The binder covers a largely helical surface of the C-terminal domain of a TetR family transcriptional regulator from Bacteroidota, where hydrophobic side chains lie among charged and polar ones.

The target sequence is: MNQFKELLERSEQPIELIKNFFLGIADEGEKSHKKGCIVANTIVEMTFVDEDLEKEAAQILKDTEALYTNTIISEQRKGNLQSAISADVLGKHLITLWCGINSSRRIYPDRNILHQQIELQLQILQ

The binder is a nanobody, numbered sequentially along its chain, and starts as: QVQLQESGGGLVQPGGSLRLSCAASGRILKYAFNSWFRQAPGKEREFVATAVSSSDITFYADSVQGRFTVSRDNAKNTVYLQMNSLKPEDTAVYYCAIGSGFFSVDDYDYWGQGTQVTVSS

Here is the predicted structure of the unmutated complex.
């Protein structure tokens, strides 16, 4: 988290960095993919089973959402992002996409289809 | 799937320059982060610099900012690290890596074998 926050803060193109991160999910090897899957799956699997683990996973997603939302606010104010959709909605959309892609990749391993799906979903950040 | 091979290391005096190359073969990773890490004797592998395959985005560790330049030749599928104003502290095995773009070793799925850089008088 702190490393990704630092990347976004240091980048002159933080929207492109966010897009590159999501588009890269389709190309991830097993090691990187496991990290994303653990957080997404913990919320699904630990709901009604382990409240403390669910809260920890949810906090990670909320912190990441805030990072996306704040980045989008800044870029909208600079005119670097043309979308009229609020930063709050866009931030939540990116969290939903992240959770969905990491889960669906386990079911649909065709990397070309996954890459196209991610491209489609990211059009909202025009 | 992806194989990486570093080259260009060697012995150089302080203040000197070296250019490292990392040739990638196998599957082309369009949106990958192409990074250099280094490992000095007895230390953990640490981030040096990265170039994003799909854009002009680059990042540098504070210790090398202004002295090192990372670049990519997409036609050759090769990443370069130009190292100027070298210091004894830069002595390490330099590894190239391709992965998800964070500064951590754990974010990288593909690694080269390493090339030794030694800076000494």
């Amino acid at each position: 988290m702190n490393q990704f926050k630092e990347l976004l803060e240091r980048s002159e193109q933080p929207i492109e960095l966010i897009k590159n991160f999501f588009l890269g999910i389709a190309d991830e090897g097993e090691k990187s993919h496991k990290k994303g899957c653990i957080v997404a799956n913990t919320i699904v699997e630990m709901t009604f089973v382990d409240e403390d683990l669910e809260k920890e996973a949810a906090q990670i997603l909320k912190d990441t959402e805030a990072l996306y939302t704040n980045t989008i606010i800044s870029e909208q104010r600079k005119g670097n992002l043309q979308s009229a959709i609020s930063a709050d909605v866009l931030g939540k959309h990116l969290i939903t996409l992240w959770c969905g892609i990491n889960s669906s990749r386990r079911i649909y391993p065709d990397r070309n289809i996954l890459h196209q799906q991610i491209e489609l979903q990211l059009q909202i950040l025009q | 799937q992806v194989q990486l091979q570093e080259s260009g290391g060697g012995l150089v005096q302080p203040g000197g320059s070296l250019r490292l190359s990392c040739a990638a073969s196998g599957r082309i990773l369009k949106y990958a982060f192409n990074s250099w890490f280094r490992q000095a004797p007895g230390k953990e592998r640490e981030f040096v610099a990265t170039a994003v395959s799909s854009s002009d985005i680059t990042f540098y560790a504070d210790s090398v900012q202004g002295r090192f330049t990372v670049s990519r030749d997409n036609a050759k599928n090769t990443v370069y690290l130009q190292m100027n104003s070298l210091k004894p502290e830069d002595t390490a095995v330099y590894y190239c890596a391709i992965g998800s773009g964070f500064f951590s070793v754990d974010d990288y799925d593909y690694w080269g074998q390493g090339t030794q850089v030694t800076v000494s008088s």

All structures and binding effects here are computed, and none is measured in an experiment. Each trial makes one or more swaps in the parent, the best design so far, and is compared with it.

What happens when R27F/L29K in CDR1 joins F103L in CDR3?

The combination is predicted to diminish binding. In the parent, binder Arg27 forms a salt bridge with target Asp27, Leu29 lies against that same aspartate, and Phe103 rests on target Gln3, Glu6 and Leu7. The variant has no reliable modelled pose, so no single swap can be blamed. The starting design stays.

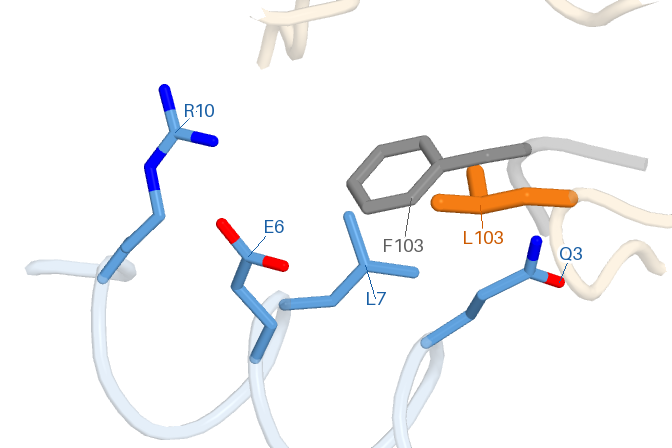
F103L is shown near Gln3, Glu6, Leu7 and Arg10, with the old side chain gray, the new one orange and target residues blue. Here and below, any dashes link polar atoms that lie close in one sampled model; a bond that most other predictions lack is treated as absent in the text.

How does F59Y, which adds a hydroxyl to a CDR2 ring, fare?

It too is expected to diminish binding and is dropped. Binder Phe59 sits against target Leu7, Arg10, Ser11 and Leu17. A polar group may be awkward beside those leucines, though the tyrosine variant cannot be placed confidently enough to check.

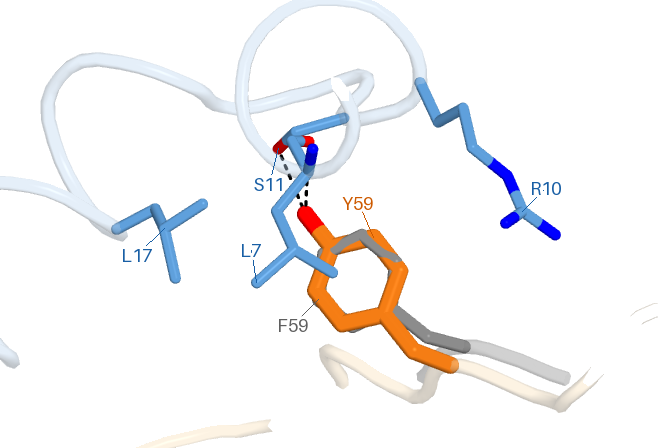
F59Y is shown with target Leu7, Arg10, Ser11 and Leu17.

What does F102G do in CDR3?

Removing this ring is predicted to boost binding, and the swap is kept. Binder Phe102 lies on target Phe4, Leu7 and Phe21, whereas glycine only grazes Leu7. Elsewhere, binder Tyr31 trades its hydrogen bond with target Glu119 for one with His115, and binder Asp62 loses its salt bridge to target Arg10. The contacts do not explain the gain; perhaps glycine lets the loop settle more comfortably.

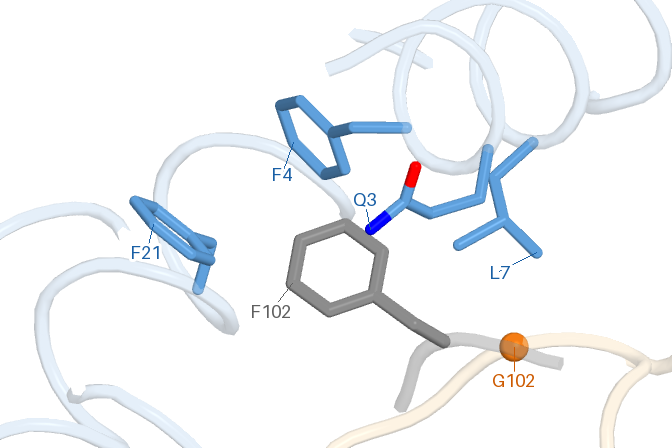
F102G is shown with target Gln3, Phe4, Leu7 and Phe21.

What comes of S100N/S104D/V105P in the same loop?

Together they are predicted to boost binding, and all three carry forward. Binder Ser100 simply rests on target Ser32, but asparagine fits against Phe21, Gly24 and Glu28, hydrogen bonding to Glu28 and the Phe21 backbone. Binder Asp104 adds a backbone hydrogen bond to target Gln3, while Pro105 only brushes target Lys31. The new polar contacts plausibly help, though this trial cannot divide the credit.

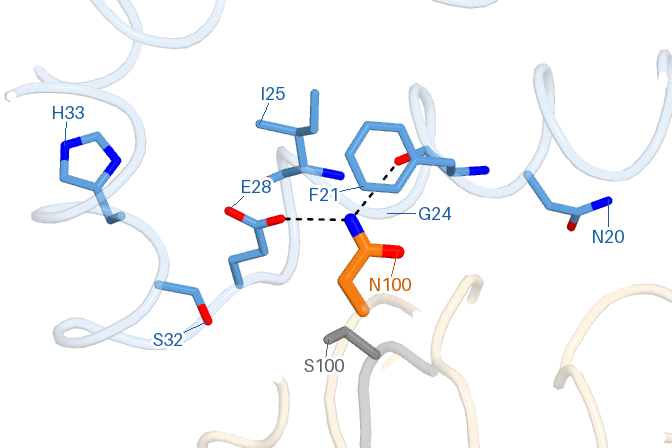
S100N is shown among target residues including Phe21, Gly24, Glu28 and Ser32.

And if N100A is made on its own?

Alanine is predicted to diminish binding sharply, so asparagine stays. The methyl group still touches target Glu28, but the hydrogen bonds and the packing on Phe21 and Gly24 disappear. This suggests that the binder's amide side chain does real work here.

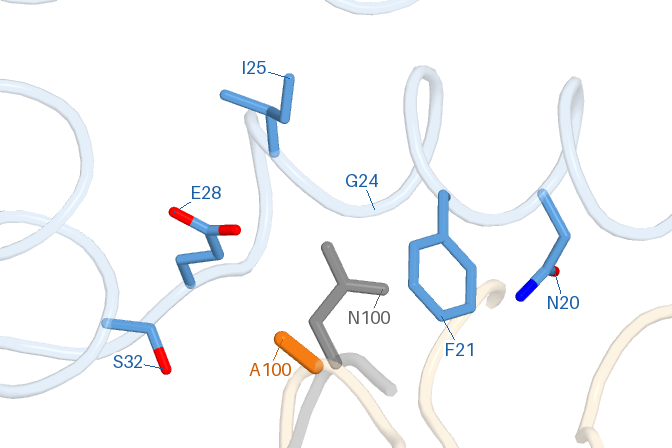
N100A is shown with target Phe21, Gly24, Glu28 and their neighbours.

Does S55G in CDR2 make a difference?

Predicted binding is essentially unchanged, and the parent stands. Neither serine nor glycine holds a lasting contact with the target here. Packing on target Leu17 merely passes from binder Ile57 to Val52.

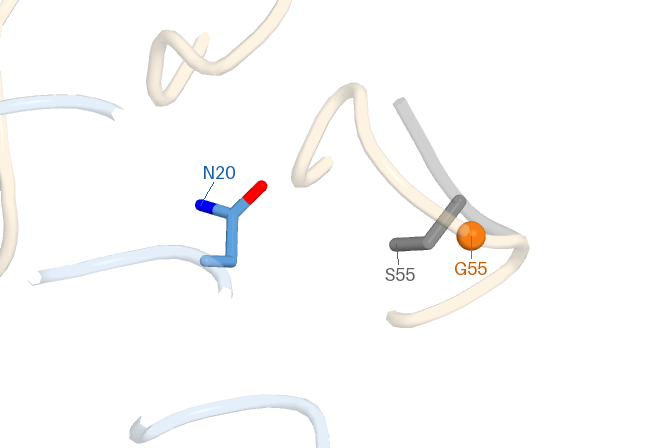
S55G is shown with target Asn20.

How about Y31W/F33D/V52P/S55P, across CDR1 and CDR2?

This set is expected to diminish binding greatly and is discarded. In the parent, binder Tyr31 lies on target Leu23 and His115, Phe33 on Leu17, and Val52 on Asn20. A charge beside a leucine could be costly, as could two prolines constraining one loop, but with no dependable pose these remain guesses.

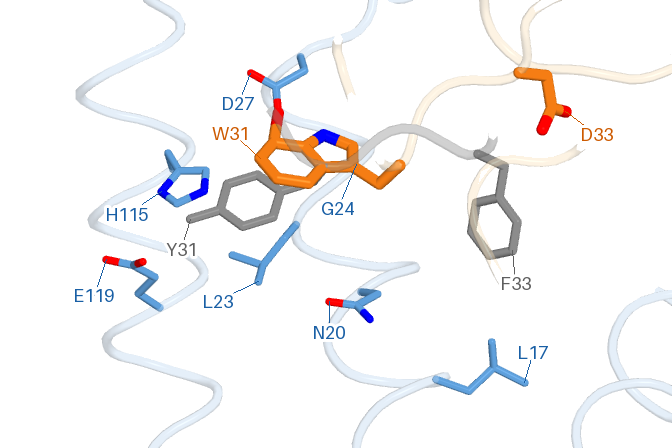
Y31W and F33D are shown with target residues including Leu17, Asn20, Leu23 and His115.

What follows from R27H/F33L/G102N/D107R, spread over CDR1 and CDR3?

The four are predicted to diminish binding severely, leaving the parent in place. Binder Arg27 hydrogen bonds to the backbone of target Asp27 and Phe33 covers target Leu17, while Gly102 and Asp107 make only glancing contact. Arginine at 107 might be repelled by nearby target Lys35, but the variant's pose is too uncertain to single out a cause.

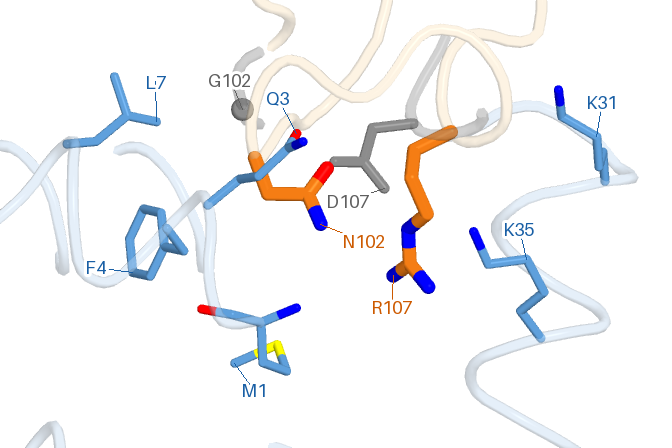
D107R and G102N are shown, with the variant laid onto the earlier design's pose, near target Gln3, Phe4, Leu7, Lys31 and Lys35.

What is the effect of A32G in CDR1?

The swap is predicted to boost binding and enters the parent. Neither residue touches the target steadily, and binder Ser54 actually loses a hydrogen bond to target Asn20. The contacts offer no explanation, although glycine's backbone freedom may help the loop sit well.

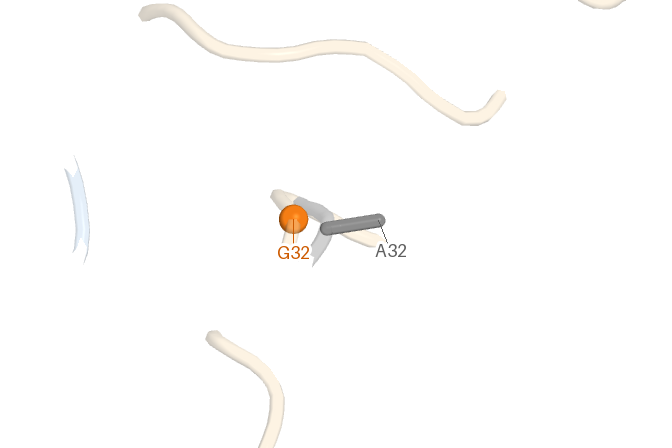
A32G is shown, with no target residue close enough to draw.

Where does Y108E in CDR3 lead?

Glutamate is expected to diminish binding and is not kept. The backbone of binder Tyr108 hydrogen bonds to target Lys31, which Glu108 scarcely reaches despite its opposite charge. Binder Lys30 and Tyr31 also lose backbone bonds to target Asp27, though other polar contacts appear. The ring may help hold the loop in position.

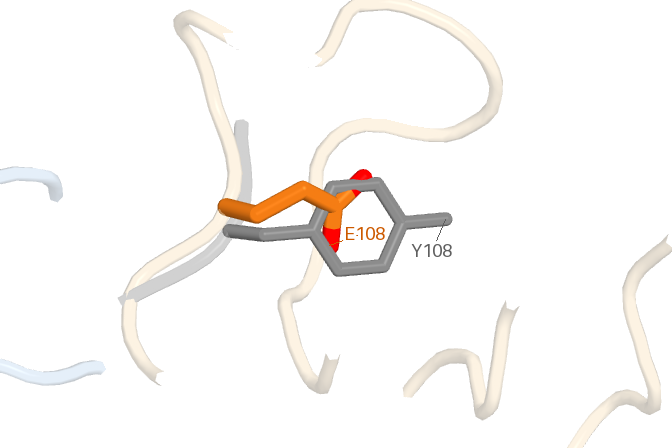
Y108E is shown, with no target residue near enough to appear.

What about N100L, a hydrophobic side chain of similar size?

The prediction is that it diminishes binding markedly, so Asn100 remains. Leucine keeps the packing on target Phe21, Gly24 and Glu28 and even reaches Ile25, but its side chain cannot hydrogen bond. Filling the space seems insufficient when the target's polar groups go unanswered.

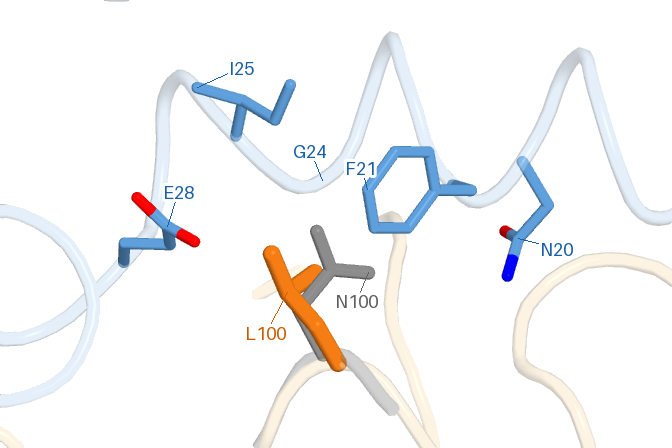
N100L is shown with target Asn20, Phe21, Gly24, Ile25 and Glu28.

How does F59Y behave in the current parent?

Once more it is predicted to diminish binding, and phenylalanine stays. This time there is a pose: binder Tyr59 hydrogen bonds to the backbone of target Leu7 and keeps packing on Leu7 and Arg10, but leaves Ser11 and Leu17. The added bond apparently does not repay the lost fit.

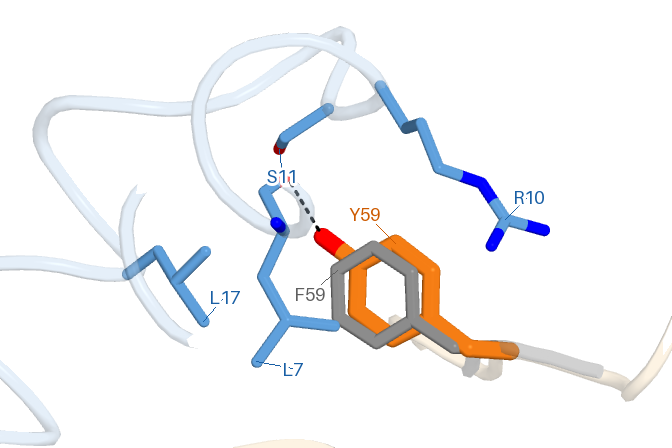
F59Y is shown beside target Leu7, Arg10, Ser11 and Leu17.

What results from pairing D56N in CDR2 with N100R/D104S in CDR3?

These swaps are expected to diminish binding steeply, and none is retained. Binder Asn56 preserves the hydrogen bond to target Gln13, while Ser104 loses the backbone bond to Gln3. Arg100 gains a salt bridge with target Glu28 and a bond to the Ser32 backbone, but gives up Gly24 and the Phe21 backbone bond. Arginine may be too long for the site, though it is not tested alone.

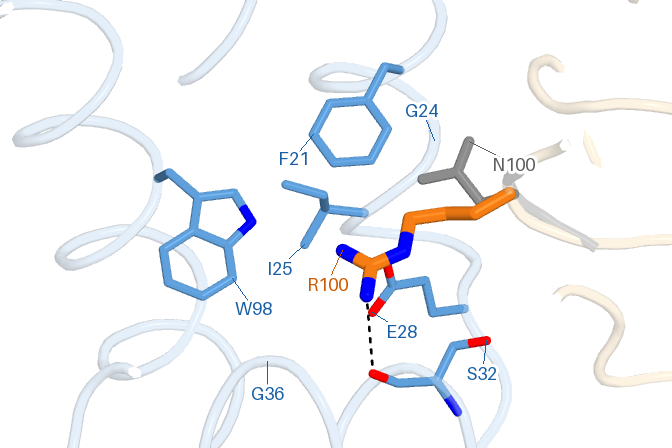
N100R is shown among target residues including Phe21, Gly24, Glu28 and Ser32.

Does S53T in CDR2 matter?

It leaves predicted binding about level, so the parent is unchanged. Binder Ser53 only skims target Asn20, and threonine makes no stable contact, as might be expected at the fringe of the interface.

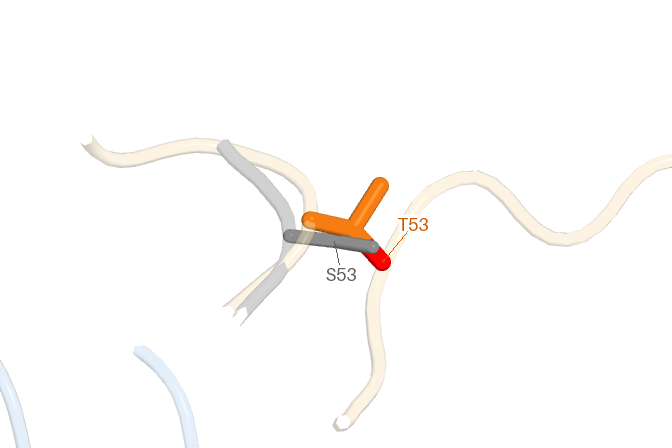
S53T is shown, with no target residue within drawing range.

What does N100P bring?

Proline is predicted to diminish binding by a wide margin and is set aside. It touches only target Ser32, abandoning Phe21, Gly24 and Glu28, and binder Tyr108 loses its backbone bond to target Lys31. Proline has no hydrogen bond donor and may also distort the loop.

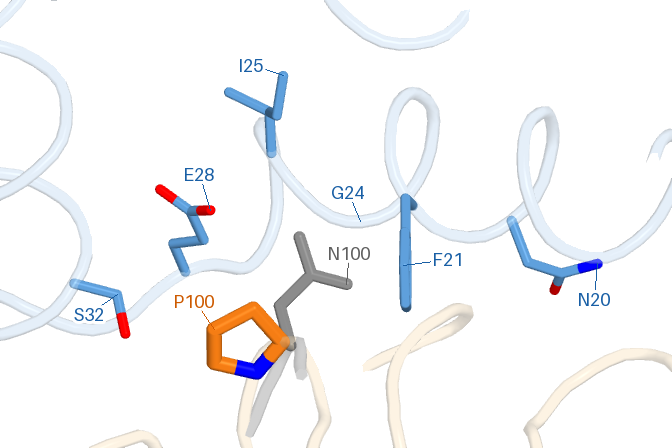
N100P is shown with target Phe21, Gly24, Glu28, Ser32 and nearby residues.

How does R27Q/S54K/F103L/Y110W, touching all three CDRs, turn out?

The group is predicted to boost binding and becomes the parent. Binder Gln27 removes a positive charge from beside target Arg111, and Trp110 extends the packing on target Gly29 to Glu28. Leu103 keeps target Leu7 and the backbone bond to Gln3 but releases Glu6 and Arg10, while Lys54 remains peripheral. Less repulsion and broader packing are plausible reasons, but no swap is isolated.

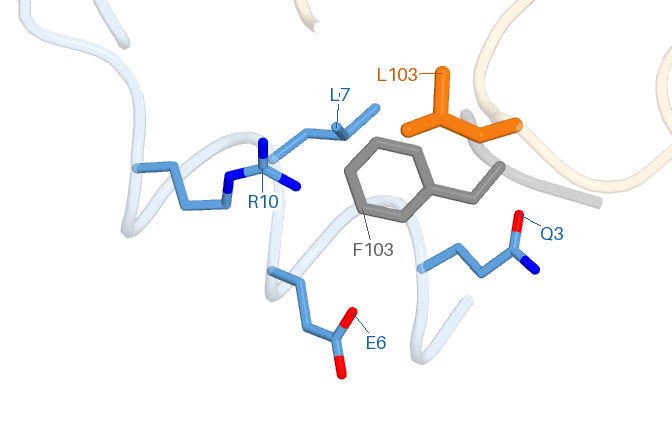
F103L is shown with target Gln3, Glu6, Leu7 and Arg10.

What if three reversals accompany a longer amide, as Q27R/K54S/N100Q/W110Y?

The set is expected to diminish binding substantially and is not adopted. Binder Gln100 makes the same contacts as asparagine. Arg27 forms a salt bridge with target Asp27 but again sits by Arg111, Ser54 bonds to target Asn20, and Tyr110 trades its packing for a bond to the Asp27 backbone. Binder Lys30 and Tyr31 lose their backbone bonds to that aspartate. The cost could lie in the reversals, the longer amide or both.

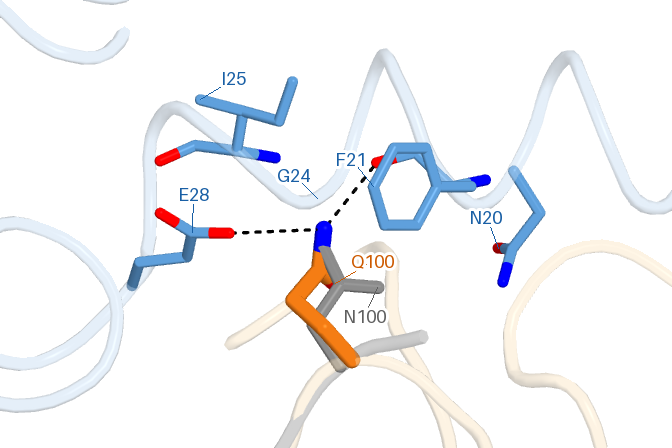
N100Q is shown with target Asn20, Phe21, Gly24, Ile25 and Glu28.

The best design overall carries R27Q/A32G/S54K/S100N/F102G/F103L/S104D/V105P/Y110W. It has a confidently modelled interface and is predicted to bind far better than the start.

Its sequence is: QVQLQESGGGLVQPGGSLRLSCAASGQILKYGFNSWFRQAPGKEREFVATAVSKSDITFYADSVQGRFTVSRDNAKNTVYLQMNSLKPEDTAVYYCAIGNGGLDPDDYDWWGQGTQVTVSS

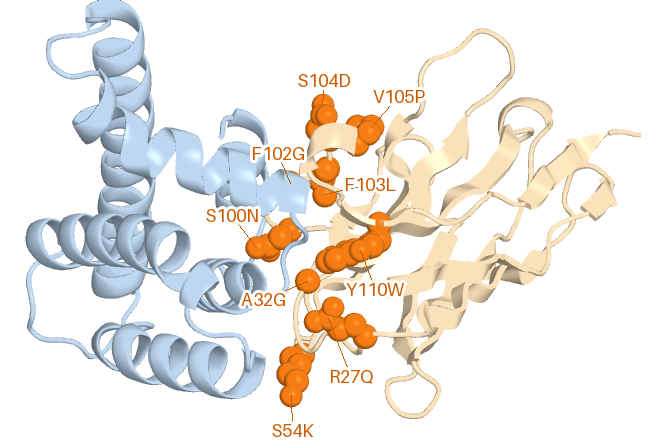
The whole final complex is shown with the target pale blue, the binder pale orange and side chains that differ from the start as orange spheres.

What, then, does this target want from a binder?

The predictions most clearly favor asparagine at binder position 100, a short amide that packs by target Gly24 while hydrogen bonding to Glu28 and the Phe21 backbone. Alanine, leucine and proline each fare far worse there, as do combinations containing arginine or glutamine.

The favored design covers target Leu7 and Leu17 with hydrophobic side chains from binder Phe33, Ile57, Phe59 and Leu103, with phenylalanine preferred to tyrosine at 59. Binder Tyr31 lies on target Leu23 and His115 and bonds to Glu119, while the binder backbone at 30 and 31 holds target Asp27. Binder Asp106, Tyr108, Asp109 and Trp110 engage the target stretch from Glu28 to Lys35.

The predictions also favor glycine at binder positions 32 and 102 and, less certainly, a neutral residue at 27, beside target Arg111. They argue against glutamate at 108, while the small swaps tried at 53 and 55 matter little. Above all, they discourage trading a well-fitted side chain for one that merely adds a hydrogen bond, a charge or more bulk.